Q: The target is a SANT/Myb domain from Hexamita inflata.

Target sequence: MSDHSDHEAPQQRPRRKDAEPVWNPDNDLKFIQMVDEMLEPNYGELAKHFETSMTIVKKRLVHLNQPFIFTSADEEKLIQLATEYYDKNEEPEWARIGQQIRDKPGKDCKRQYFKVMQQFWNEEKTALLVKLVQEYKDKEEKIDWKKISEQLDGRPLRVLQDKYSIEAERLKKLQQ

Starting minibinder: MTRREKRRILERRLIESRENYRLLAAAAAARGSSGSGAERAYIAHQMEIFALRIERLERRLRAL

A: All structures and outcomes here are predictions, with no binding measurements behind them.

Q: What does L24Q/E39D/E48D/R60F do to the binder?

A: Binder L24 touches target P67 and I69, while E39, E48 and R60 meet target K115, L29 and the D36 backbone, respectively. The candidate is predicted to destabilize the complex greatly. No reliable binding arrangement emerges, and no single edit can be blamed.

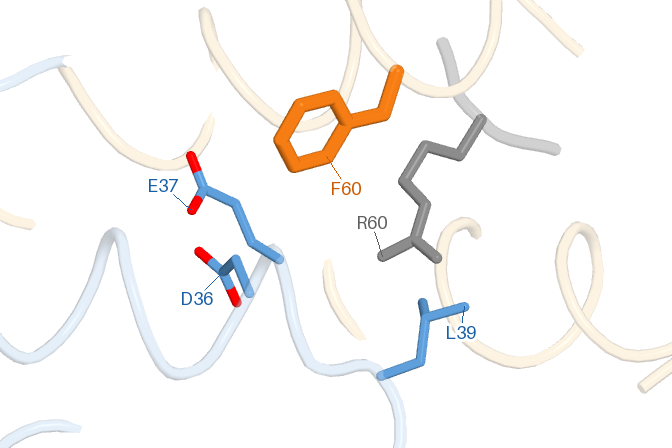
R60F near target D36, E37 and L39, with the old side chain gray, the new one orange and target residues blue. The close-ups each come from a single predicted structure, whose polar contacts are dashed; the description keeps to bonds found in a majority of the models.

Q: And L24P alone?

A: This replaces the leucine against target P67 and I69, and is expected to hurt badly. The binder cannot be placed with confidence, probably because proline distorts its first helix and removes a hydrophobic contact.

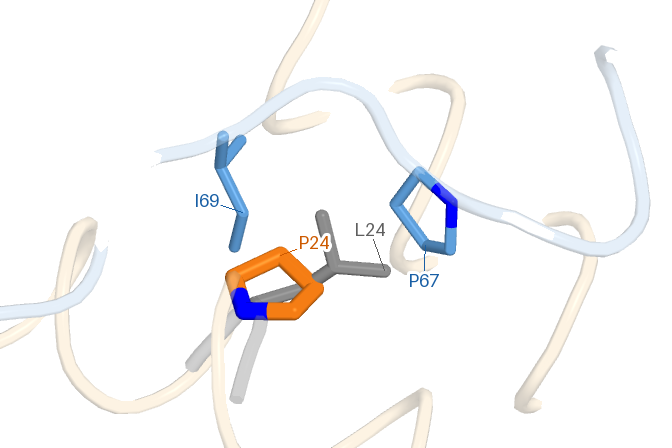
L24P overlaid on the earlier pose, beside target P67 and I69.

Q: What about L57F?

A: L57, in the binder's second helix, has no consistent target contact. The edit is predicted to stabilize the complex, making this candidate the incumbent. The ring lies against target D36, and binder R56 gains a salt bridge to that aspartate. The larger side chain plausibly spans a gap that leucine leaves open.

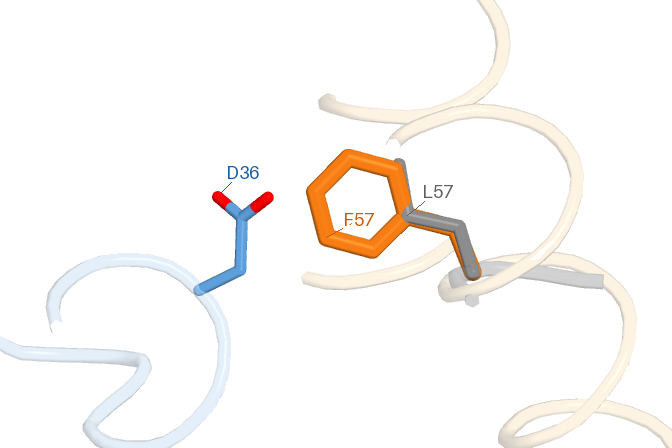
L57F beside target D36.

Q: How does K6H/R13P/I49A/R60K fare?

A: Binder K6, R13 and R60 surround target L39, both arginines hydrogen-bonding to the target backbone, and I49 touches target I32. This is a far poorer predicted binder, with no dependable placement. A helical proline and lost hydrophobic bulk are both suspects.

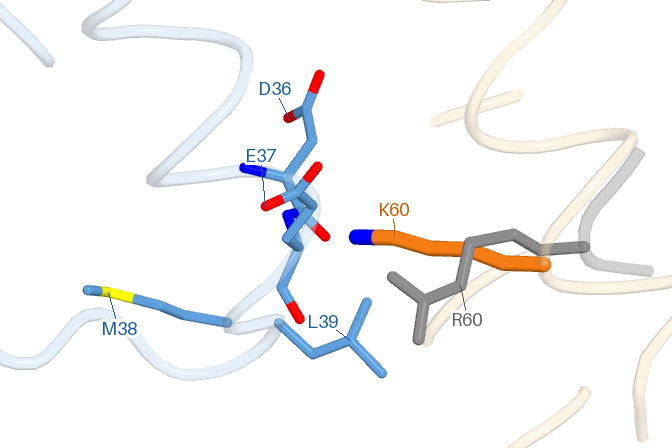
R60K overlaid on the earlier pose, near target D36 through L39.

Q: And L10M/L23F/I49L/L52I?

A: In the incumbent, L10, L23 and I49 touch target L39, T71 and I32, respectively, and L52 grazes target L29. Predicted binding is about the same, so the edits are dropped. Binder F23 adds target P67 and I69, and L49 and I52 meet target L29. Losses elsewhere, including the contact with target I32, may offset these gains.

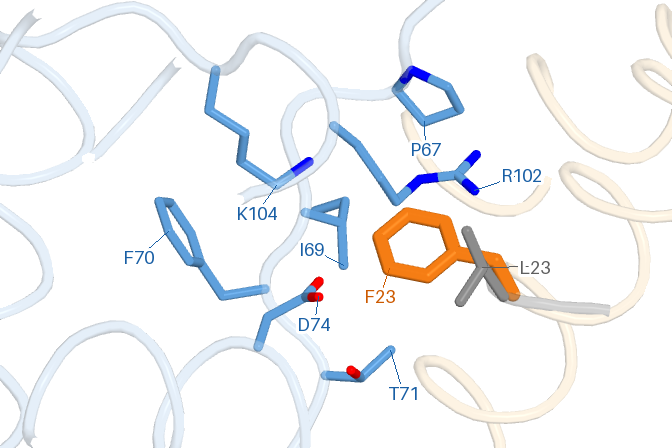
L23F near target P67, I69 and T71.

Q: What happens with I9Y?

A: I9, in the binder's first helix, only brushes target L39 and E40. The edit is expected to hurt. Tyrosine makes little contact itself, while binder K6 and L10 lose target L39, suggesting that its bulk disturbs its neighbours' fit.

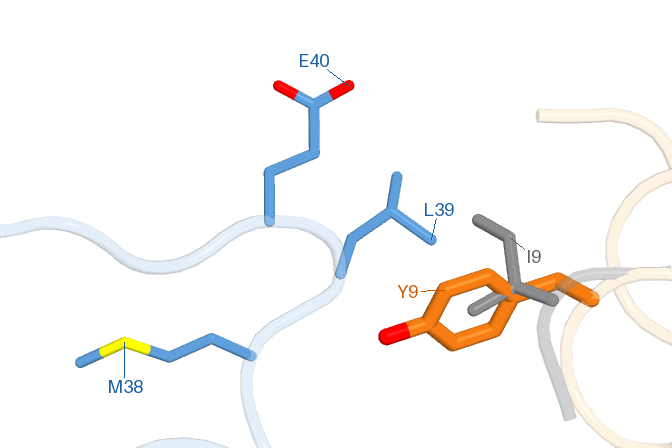
I9Y near target M38, L39 and E40.

Q: And with R31V?

A: Binder R31 hydrogen-bonds to the target's F70 backbone and pairs with its E75, but lies near its positively charged K115. Predicted stability is essentially unchanged, and the incumbent stays. Valine makes no lasting contact, so the lost attraction and relieved repulsion may cancel.

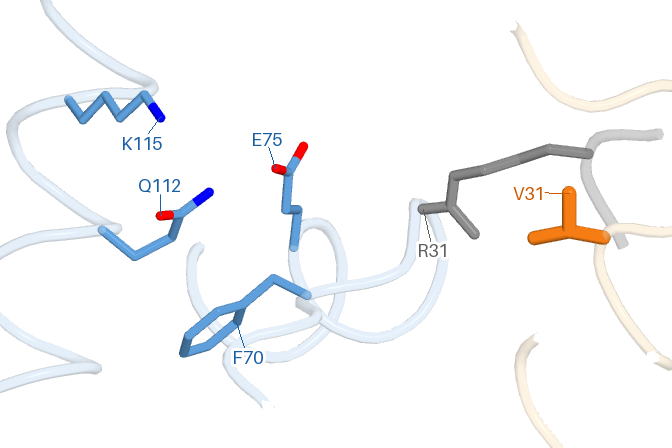
R31V near target F70, E75 and K115.

Q: What does L23F/A26R/Q46M/R60M do?

A: Binder L23 touches target T71, A26 has no regular partner, Q46 skims target L64 and P67, and R60 meets target D36 and L39. The set is expected to help and joins L57F in the incumbent. F23 now rests against target I69 and R102, and M46 against target L64 and P67. M60 keeps target L39 without the hydrogen bond to D36, and R26 stays free. Better hydrophobic packing is a likely reason, though no edit earns individual credit.

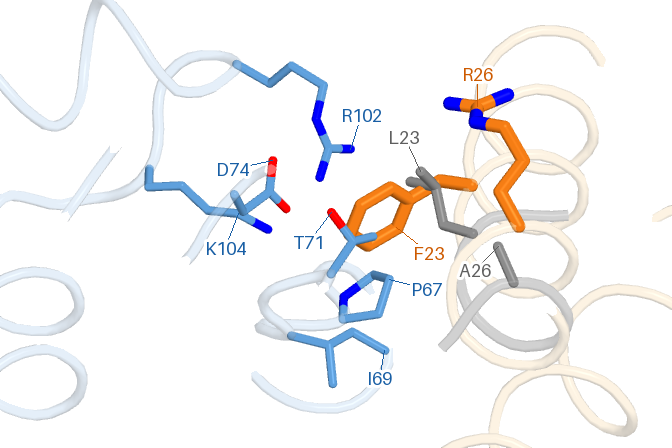
L23F and A26R, with target residues including I69, T71 and R102.

Q: How about M1I/F23W/I49W/R56N?

A: Binder M1 touches target E40, F23 target I69 and R102, and I49 target I32, while R56 forms a salt bridge with target D36. The candidate is predicted to destabilize the complex severely, leaving its geometry uncertain. The tryptophans may crowd the interface, and asparagine lacks the charge to pair with aspartate.

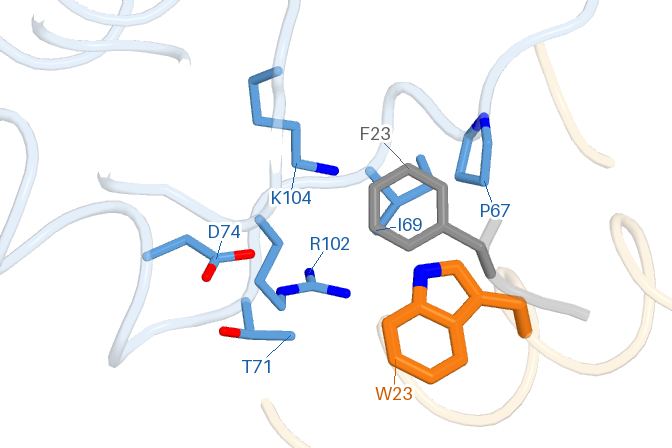
F23W near target P67, I69 and R102.

Q: And K6E/L24Q/M46E/F57Y?

A: Binder K6 lies against target L39, L24 and M46 share target P67, M46 also reaches target L64, and F57 meets target D36. This is a much poorer predicted binder, without a trustworthy docking position. One possible cost is burying polar or charged groups against the target's nonpolar L64 and P67.

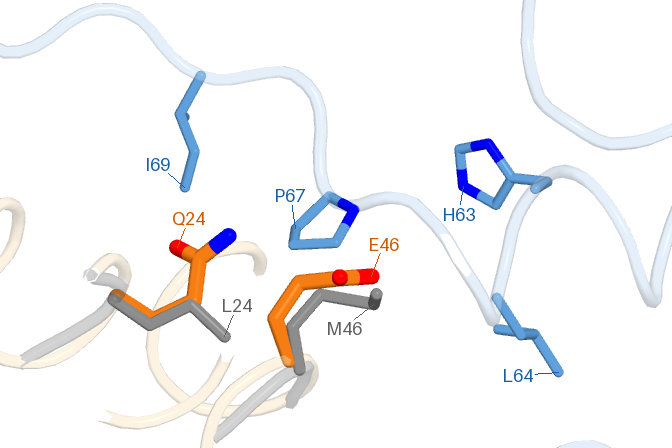
M46E and L24Q overlaid on the earlier pose, near target L64, P67 and I69.

Q: What comes of F50L/L52R/R53I/F57Y?

A: Binder F50 covers target N65 and P67, L52 grazes target L29, and F57 touches target D36. R53 lies along target I32, pairs with D36 and hydrogen-bonds to N65. The edits are expected to hurt greatly, and no new contacts can be trusted. Isoleucine cannot make arginine's polar bonds, which may contribute, as may losing the F50 ring.

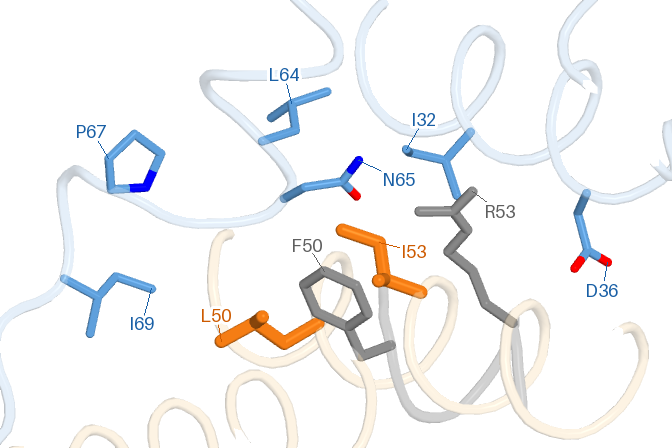
R53I and F50L near target I32, D36, N65 and P67.

Q: What about I9L/M46F/R53L/R56M?

A: Binder I9 brushes target L39, M46 contacts target L64 and P67, and both arginines pair with target D36. Predicted binding is far poorer, with no settled arrangement. Leucine and methionine could leave that aspartate covered without a countercharge, though the other edits may matter too.

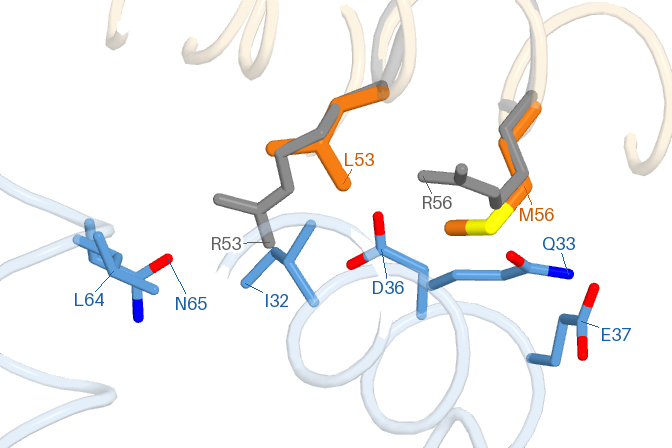
R53L and R56M overlaid on the earlier pose, near target I32, Q33 and D36.

Q: And L24F/R53I/R56V/R59K?

A: Binder L24 touches target P67, R53 and R56 engage target D36, and R59 has no stable partner. The set is predicted to destabilize the complex sharply, and its pose is unresolved. Lost salt bridges are again a plausible cause, and beta-branched isoleucine and valine also suit helices less well than arginine.

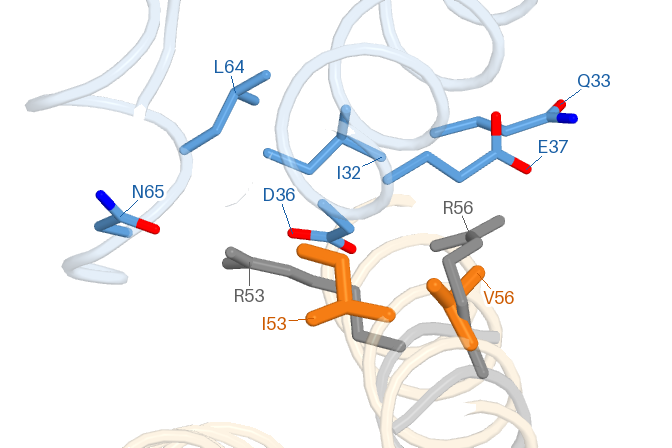
R56V and R53I overlaid on the earlier pose, near target Q33, D36 and N65.

Q: How does R13G/E48R/R53M/F57H do?

A: Binder R13 holds target L39, E48 touches target L29, and R53 and F57 meet at target D36. The candidate is expected to hurt severely and has no convincing placement. Methionine offers much of arginine's length without its charge, and glycine may loosen the first helix, but these effects cannot be separated.

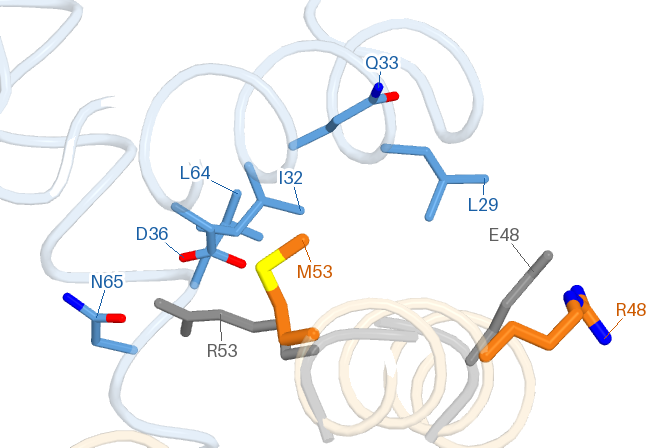
R53M and E48R overlaid on the earlier pose, near target L29, I32 and D36.

Q: What does Y42E/H45L/E48V/R56E change?

A: Binder Y42 contacts target H63 and I69, and H45 touches target P25 and hydrogen-bonds to D28. E48 meets target L29, and R56 pairs with target D36. This is a poorer predicted binder. E42 and V48 make only glancing contact, L45 keeps just target P25, and E56 sits near target E37. Thinner packing and repulsion between acids probably both contribute.

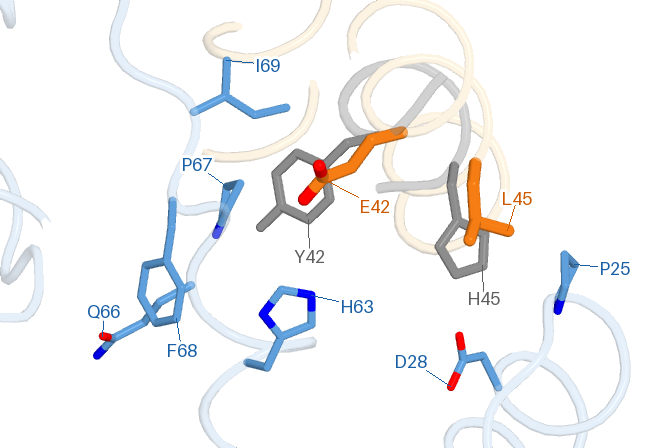
Y42E and H45L near target P25, D28, H63 and I69.

Q: And R22N?

A: R22, in the binder's first helix, makes no persistent target contact. The edit is predicted to be about neutral and is not kept. Asparagine makes none either, which likely explains the indifference.

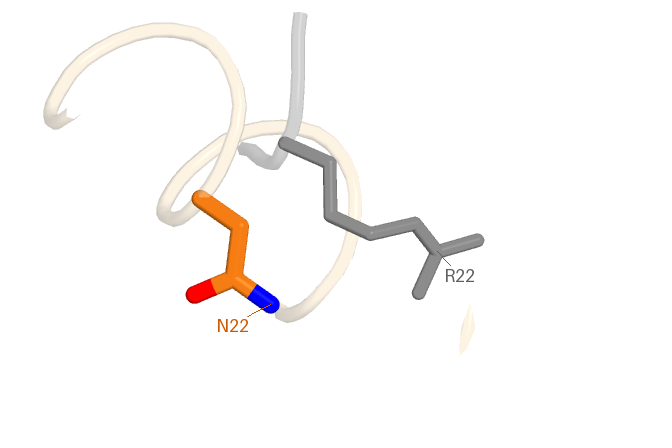
R22N, with no target residue close enough to be drawn.

Q: Which design is best overall?

A: The incumbent carrying L23F/A26R/Q46M/L57F/R60M is a far better predicted binder than the start, with a confidently modelled interface.

Its sequence: MTRREKRRILERRLIESRENYRFLARAAAARGSSGSGAERAYIAHMMEIFALRIERFERMLRAL

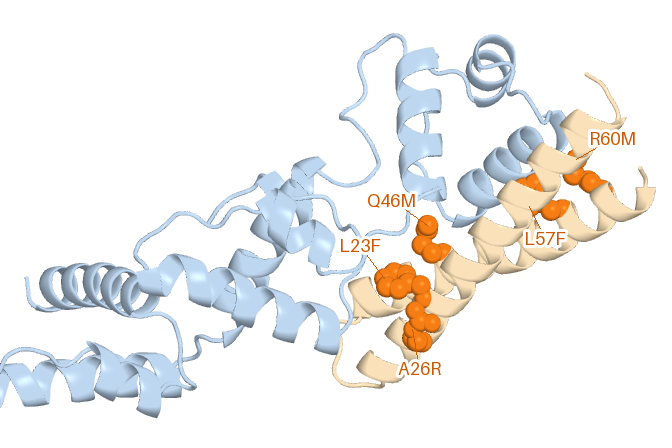
The final complex, with the target pale blue, the binder pale orange and side chains that differ from the start as orange spheres.

Q: What does this target want from a binder?

A: The predictions favor hydrophobic or aromatic side chains over the target's L64, P67 and I69, supplied by binder F23, L24, Y42, I43, M46 and F50. At target D36 they favor arginines at binder positions 53 and 56, with phenylalanine at 57, the only edit shown to help on its own. Binder I49 covers target I32, while K6, L10, R13 and M60 enclose target L39. Binder H45 and N20 add hydrogen bonds to target D28 and the N65 backbone.

They disfavor proline in the binder's first helix and tyrosine at position 9. Candidates that remove R53, put acids at binder 42, 46 or 56, or greatly change the size of I49 also fare poorly, though those edits always come with others, so their individual costs remain inferences.